Swapping side chains on a minibinder for DUF2582

The target is the winged helix-turn-helix protein DUF2582 from Fusobacteriota, or possibly one domain of it.

Target sequence: MKYSFEMIGNNAGIIWKTLADKPKQSIVELEKETKLKRDEILLALGWLIKEDKLTYEKIGRGIKFYLK

Starting binder: SPGMSEETIKKDSKILVEIVEKSKTKEEAFKLILKNKDLSPGLIPSLQEVVQKYDGLTPKEAIIKGLRRQAETFPEFKEGIEKIIKEIEQ

A model of the two together, with the target as the first chain:
Amino acid sequence: MKYSFEMIGNNAGIIWKTLADKPKQSIVELEKETKLKRDEILLALGWLIKEDKLTYEKIGRGIKFYLK
Amino acid sequence: SPGMSEETIKKDSKILVEIVEKSKTKEEAFKLILKNKDLSPGLIPSLQEVVQKYDGLTPKEAIIKGLRRQAETFPEFKEGIEKIIKEIEQ
């Protein structure tokens, strides 16, 4: 399986660190910054949502994620 | 396996024990956690929250509290986290 709970949690930690360093990132920007694939990022964002660490803002047509 | 691997448990335990031993404050411990390239990054959000929100904790207390909060959020990790805590409490 491509993503276990452990892998998703670790990807969430990577996303957390990226957003701590460079706030307000789209999925495309996170792909570029982390080298994670879109599905890995989406699962990691879900993990951060479950931990209550994440919010988002609509900017134009896109969505930017940032840490609470 | 759906939880933490034994490899990960041993690796993270060793690193967290060393960080507890080196650190005088929870803030110092968290700086070392952020800099460590081998520690599982999935531990970071819970640990950061405890360091920021709870005054008066030693490095050991803060790390254990963050680990327990993560086990509450993600029961799949509970067994592995308890093994890590045992190593830290020794």

Every structure and effect on binding described here is a computer prediction, and none is measured.

Q: What happens when the starting binder takes Met4Tyr + Ser5Thr?

A: Predicted affinity is lower. Both swaps sit in the binder's opening loop, where Met4 grazes the target's Glu6 and Ser5 makes a backbone hydrogen bond to it. The variant cannot be placed reliably on the target, so its contacts are unknown. The starting design remains the incumbent, the best so far and the base for the next variant.

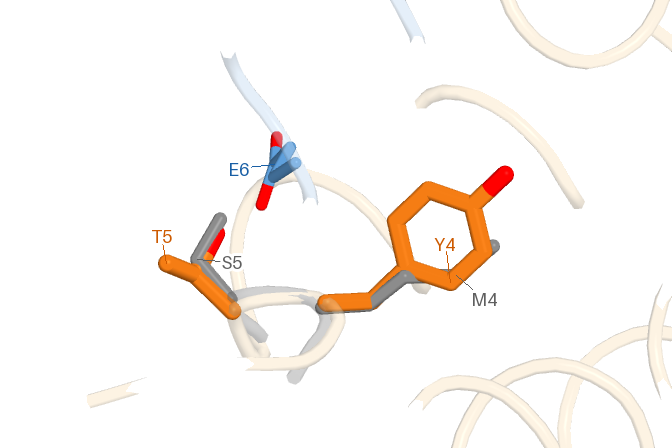
Met4Tyr + Ser5Thr beside target Glu6, with old side chains in gray, new ones in orange and target residues in blue. Each close-up shows one of several predicted models, with close polar atoms joined by dashes; only those that persist from model to model count as bonds in the text.

Q: How does Gly42Phe + Gln48Tyr + Glu76Met fare?

A: It ranks lower. In the incumbent's third helix, Gly42 makes a backbone hydrogen bond to target Asn10 and Gln48 rests on target Trp16, while Glu76 in the fifth helix meets target Phe5. The new rings may crowd the third helix's binding face, but the variant's position is too uncertain to tell.

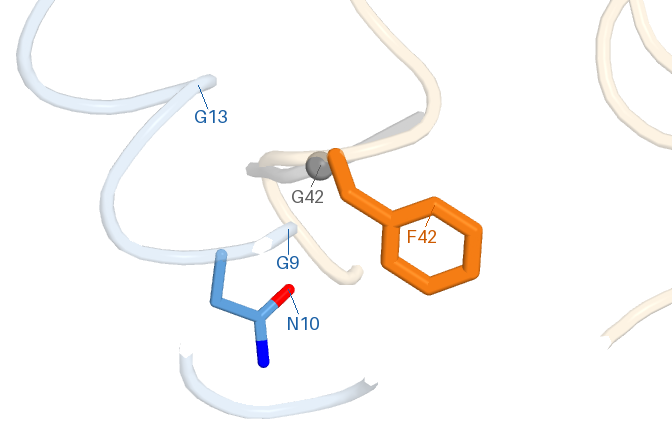
Gly42Phe with target Gly9, Asn10 and Gly13.

Q: What about Thr8Ser + Pro45Asp + Phe77Trp?

A: This is a large predicted loss, with no dependable binding geometry. Binder Thr8, in the first helix, had hydrogen-bonded to target Glu6. Pro45 lay against target Trp16 and Lys53, and Phe77 against target Phe5, Glu6 and Trp47. A charge beside Trp16 or a bulkier ring beside Trp47 could be costly, though neither is tested alone.

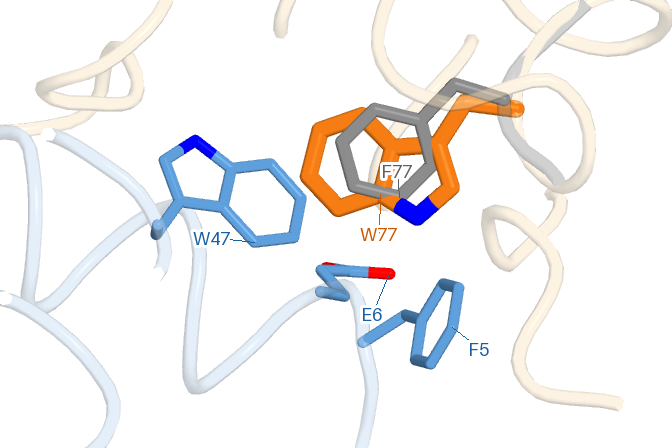
Phe77Trp, overlaid on the incumbent's pose, with target Phe5, Glu6 and Trp47.

Q: Where does Gly42Phe + Pro45Asn rank?

A: Far lower, and the way it would dock is unresolved. Both swaps alter the third helix, adding a ring where glycine approached target Asn10 and a polar amide where proline touched target Trp16 and Lys53. Proline's nonpolar ring often sits well against tryptophan, so losing that pairing may contribute.

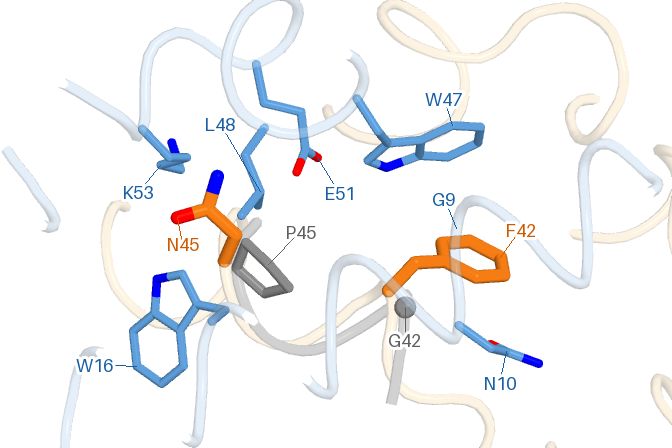
Gly42Phe + Pro45Asn, overlaid on the incumbent's pose, with target residues including Asn10, Trp16 and Lys53.

Q: What comes of Gly42Tyr + Pro45Asn + Glu76Pro?

A: It underperforms heavily in silico and yields no trustworthy complex. The same binder positions facing target Asn10 and Trp16 are changed. In addition, the glutamate that touched target Phe5 becomes proline, which lacks a backbone NH and could distort the fifth helix.

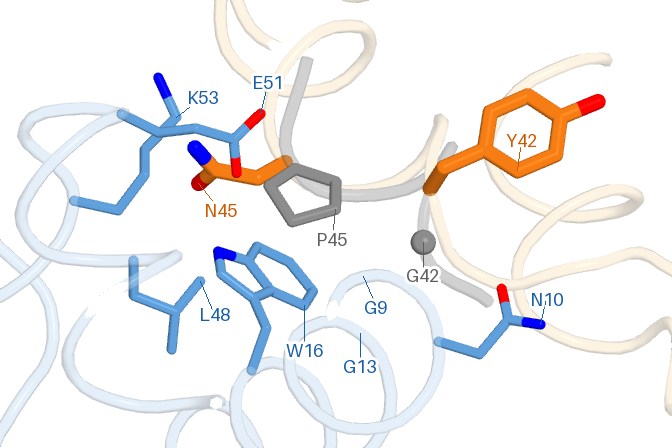
Gly42Tyr + Pro45Asn, overlaid on the incumbent's pose, with target residues including Asn10, Gly13 and Trp16.

Q: How does Ser40Gln + Pro41His + Phe74Val compare?

A: Predicted affinity is much lower, and the variant's placement is uncertain. Binder Ser40 only brushed target Asn10, but Pro41 fitted against target Asn10 and Gly13, and the loop residue Phe74 lay against target Trp47, Lys50 and Glu51. Valine may be too short to fill that site, though the other swaps could matter as much.

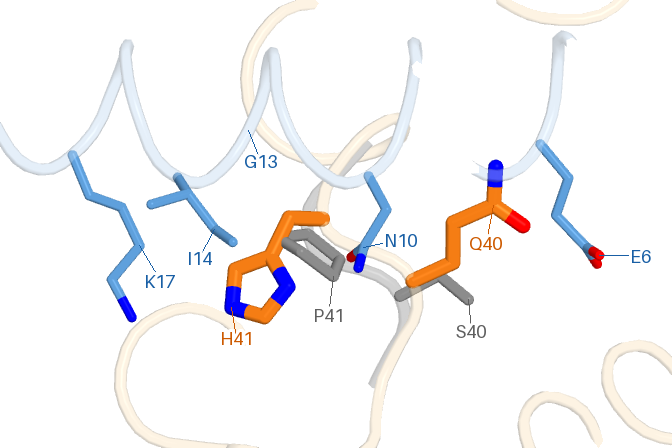
Ser40Gln + Pro41His with target Glu6, Asn10, Gly13, Ile14 and Lys17.

Q: What does Ser1Asn + Phe74Tyr + Phe77Met do?

A: It ranks higher and becomes the incumbent. Binder Tyr74 keeps the old ring's contacts, reaches target Phe5 and hydrogen-bonds to the backbone of target Trp47. Met77 stays against target Phe5 and Trp47 but leaves Glu6, while Asn1 makes no lasting contact. Backbone hydrogen bonds also appear from binder Gly3 to target Glu6 and from binder Thr73 to target Lys50. A flexible methionine may help the neighboring ring settle, but no single swap can take the credit.

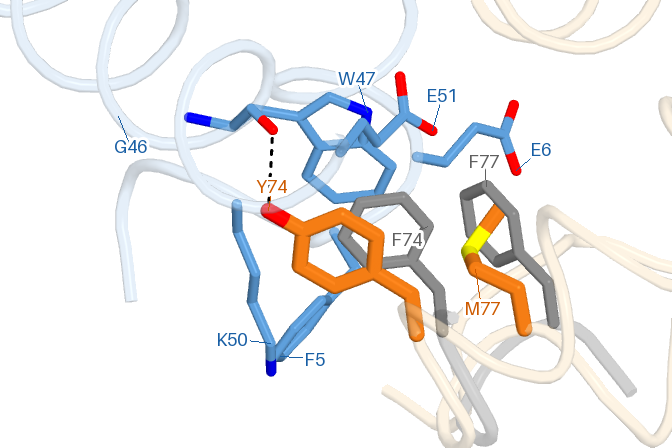
Phe74Tyr + Phe77Met with target residues including Phe5, Trp47, Lys50 and Glu51.

Q: From there, what is the effect of Pro41Lys + Glu49Ala + Tyr74Phe?

A: The combination is computed to be unfavorable. Binder Ala49 gives up the salt bridge to target Lys53, and Phe74 lacks the hydroxyl that bonded to target Trp47. Lys41 keeps proline's contacts, adding target Ile14 and a backbone hydrogen bond to Asn10. Other hydrogen bonds come and go across the interface, so the lost charge pair is only one plausible cause.

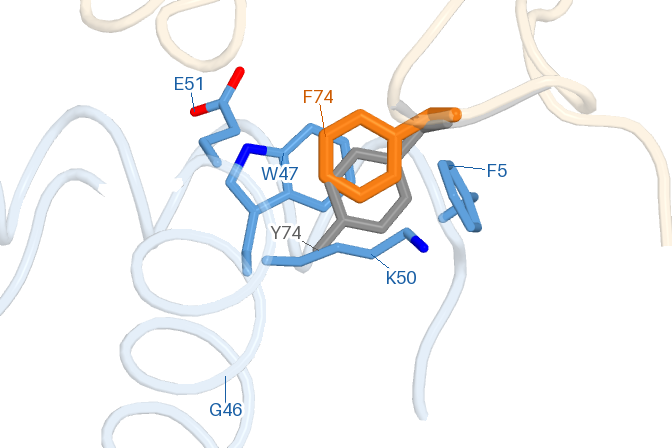
Tyr74Phe with target Phe5, Gly46, Trp47, Lys50 and Glu51.

Q: And Pro41Phe + Gly42Lys?

A: The pair ranks far lower, with no convincing docked arrangement. In the incumbent, these compact residues bring the third helix close to target Asn10 and Gly13. Enlarging both at once may hold the two helices apart.

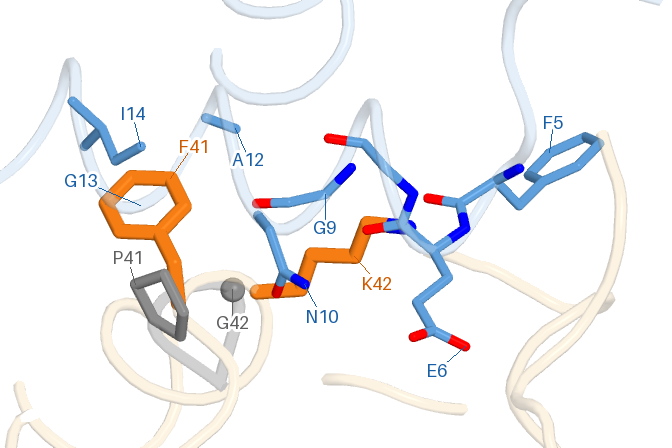
Pro41Phe + Gly42Lys, overlaid on the incumbent's pose, with target residues including Gly9, Asn10, Gly13 and Ile14.

Q: What does Ser1's replacement contribute, as seen through Asn1Gly?

A: The swap is a predicted loss, so Asn1 stays. Neither residue holds a steady contact at the binder's tip, yet binder Gly3 loses its backbone hydrogen bond with target Glu6, and Met77 loses touch with target Trp47. The effect seems indirect, and contacts at position 1 do not explain it.

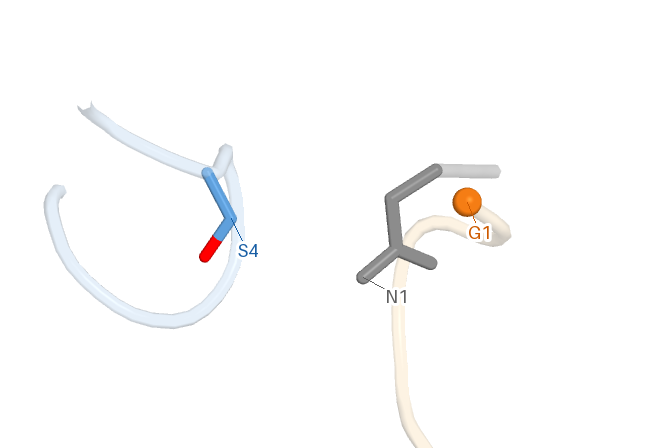
Asn1Gly with target Ser4.

Q: How does Gly42Met + Tyr74Phe perform?

A: It outperforms the incumbent in silico, and both swaps carry forward. Binder Met42 keeps the backbone hydrogen bond to target Asn10 and lies along Glu6, Gly9 and Asn10, while binder Pro41 now reaches target Ile14. Phe74 retains the ring contacts but loses tyrosine's hydrogen bond, and the backbone bonds from binder Gly3 and Thr73 disappear too. The added packing plausibly outweighs those losses.

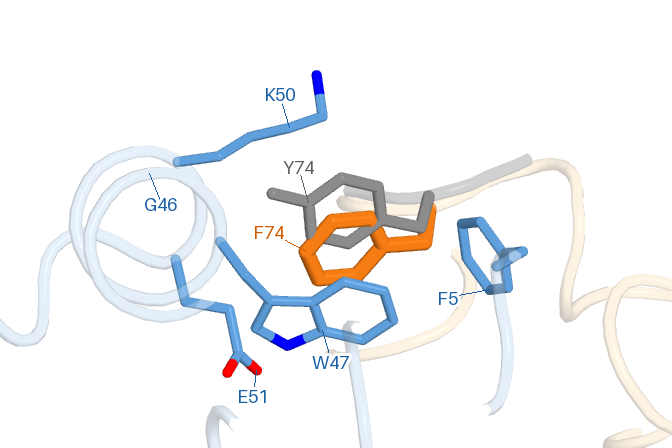
Tyr74Phe among target Phe5, Gly46, Trp47, Lys50 and Glu51.

Q: What follows from Met42Ser?

A: Predicted affinity is higher, making this the new incumbent. Binder Ser42 no longer reaches target Glu6, but it keeps the contacts with Gly9 and Asn10, including the backbone hydrogen bond, and adds a side-chain hydrogen bond to Asn10. A small hydroxyl-bearing residue appears to suit this polar amide better than a long nonpolar one.

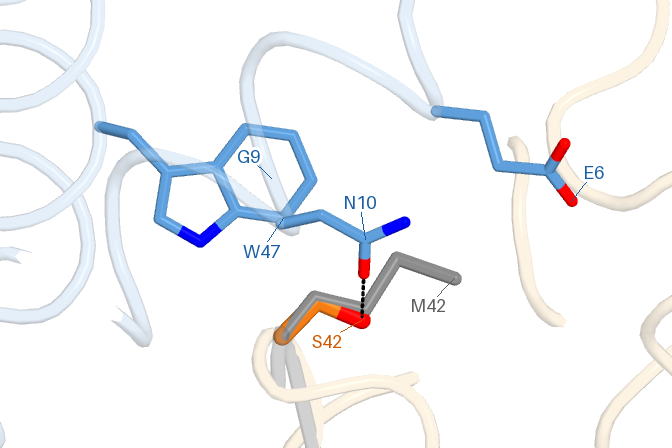
Met42Ser with target Glu6, Gly9, Asn10 and Trp47.

Q: Where does Ser5Arg land?

A: It ranks about the same, and the incumbent keeps Ser5. Arginine preserves the backbone hydrogen bond to target Glu6 and adds a salt bridge with it. On a loop, the cost of shedding water and ordering a long side chain may cancel that attraction.

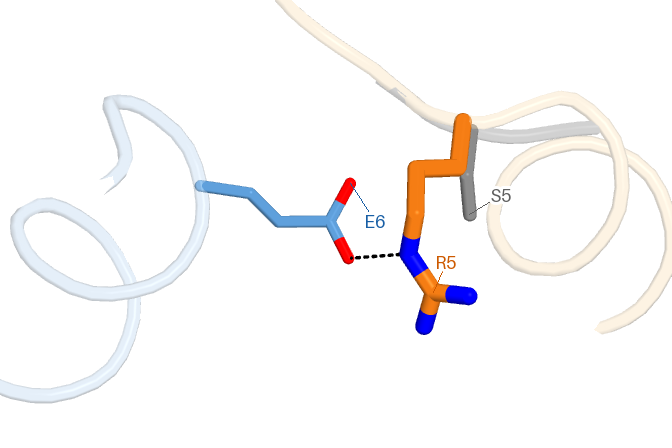
Ser5Arg beside target Glu6.

Q: What happens with Phe74Lys?

A: It is computed to be strongly unfavorable. Binder Lys74 still touches target Phe5 and Trp47 and forms a salt bridge with Glu51, but the ring's packing against Lys50 and Glu51 is gone. Binder Thr73 also loses contact with target Lys50. A charge pair seems a poor substitute for a broad aromatic face here.

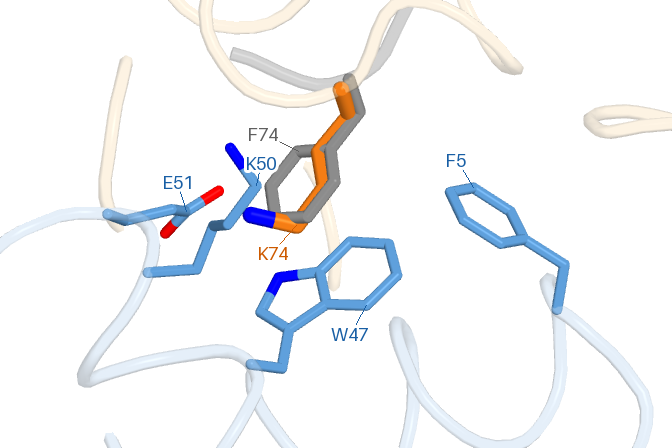
Phe74Lys with target Phe5, Trp47, Lys50 and Glu51.

Q: How does Leu34Arg + Gln48Leu fare?

A: Predicted affinity is much lower. Binder Leu34, in the second helix, only skimmed target Trp16 and Lys17, whereas arginine forms a salt bridge with target Asp21. Leu48 rests on target Trp16 just as glutamine did. These contacts do not account for the loss.

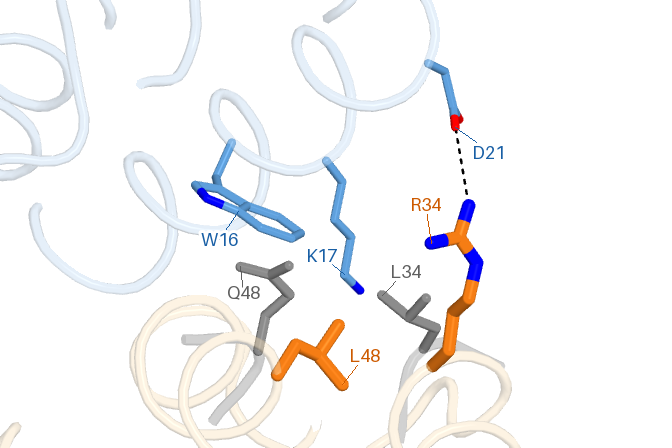
Leu34Arg + Gln48Leu with target Trp16, Lys17 and Asp21.

Q: What about Ser40Asp + Glu49His + Glu76Asn?

A: It ranks far lower and cannot be positioned with any certainty. The swaps remove the binder glutamate that paired with target Lys53, shorten the one against target Phe5 and put a charge near target Asn10. Histidine is mostly neutral, so a missing salt bridge may again be part of the cost.

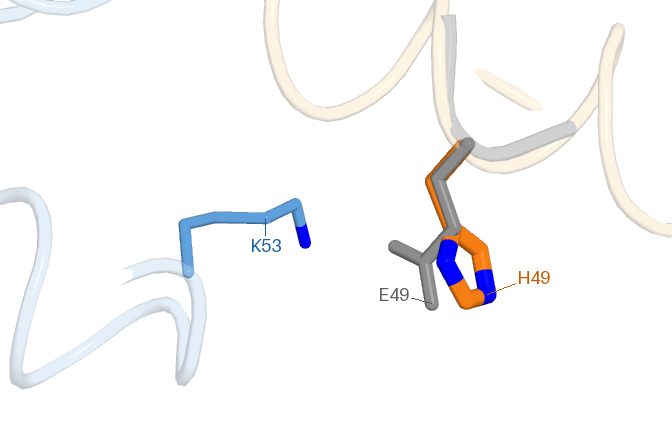
Glu49His, overlaid on the incumbent's pose, with target Lys53.

Q: What comes of Ser42His + Ile44Gly + Glu76Pro?

A: The result is a large predicted loss, with no clear binding mode. Histidine replaces the serine bonded to target Asn10, and glycine removes the side chain that covered target Trp16 and Lys17. Proline takes the spot beside target Phe5. Both glycine and proline can unsettle helices, so the binder's own fold may suffer as well.

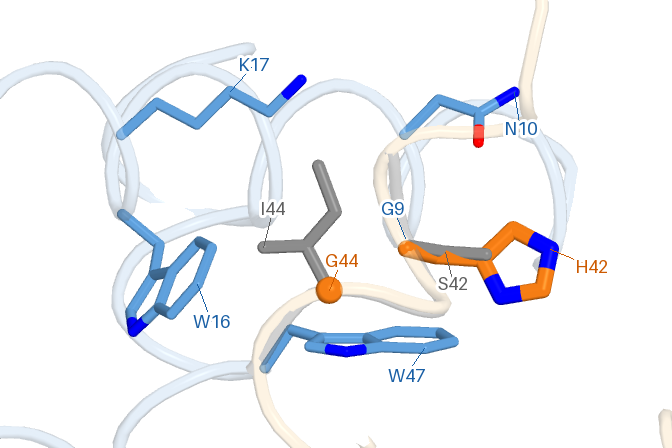
Ser42His + Ile44Gly with target Gly9, Asn10, Trp16, Lys17 and Trp47.

Q: How does Gly3Leu + Glu76Gln compare?

A: It underperforms by a wide margin in silico. Binder Leu3 gains contact with target Phe5, while Gln76 nearly loses it. The opening loop may need glycine's flexibility, or position 76 may need its charge, and this variant cannot separate the two.

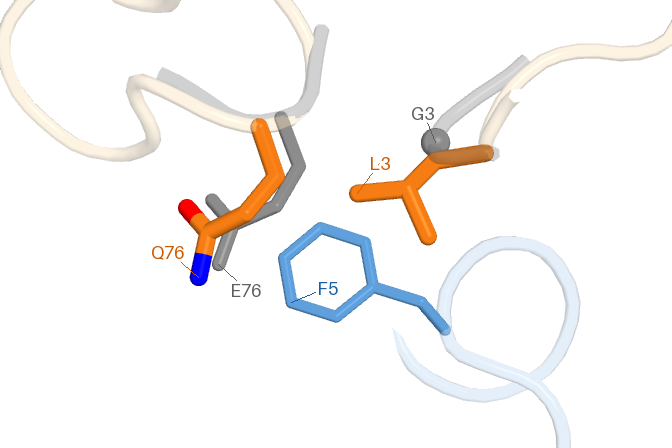
Gly3Leu + Glu76Gln around target Phe5.

The best design overall is the incumbent left by Met42Ser. It differs from the start by Ser1Asn + Gly42Ser + Phe77Met, ranks far higher and has a confidently predicted interface.

Final binder: NPGMSEETIKKDSKILVEIVEKSKTKEEAFKLILKNKDLSPSLIPSLQEVVQKYDGLTPKEAIIKGLRRQAETFPEMKEGIEKIIKEIEQ

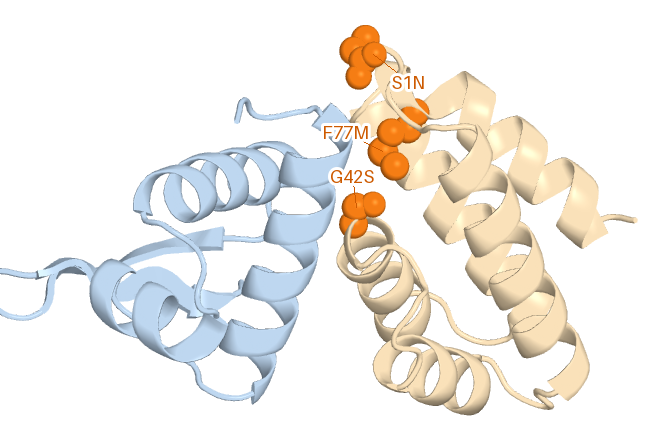
The whole final complex, with the target in pale blue, the binder in pale orange and the side chains changed from the start as orange spheres.

For this target, the predictions favor nonpolar cover over its Phe5 and Trp47, supplied by an aromatic ring at binder position 74, either phenylalanine or tyrosine, alongside Met77. They also favor a small hydrogen-bonding residue at position 42, facing target Gly9 and Asn10. Single swaps support both Phe74 and Ser42, and also favor Asn1 over glycine for less clear reasons.

The other preferences are more tentative, because those residues change only in combination or not at all. The best design keeps Pro41 against target Gly13, sets Ile44, Pro45 and Gln48 around target Trp16, pairs Glu49 with target Lys53 and lays Glu76 on target Phe5. Its Ser5 and Thr8 hydrogen-bond to target Glu6, and its Ser46 and Gln70 to target Glu51.

The predictions argue against lysine at position 74 and, less directly, against rings at 42, polar replacements for Pro45 and removing Glu49 or Glu76. They give little reason to chase extra salt bridges, since no variant that adds one ranks higher.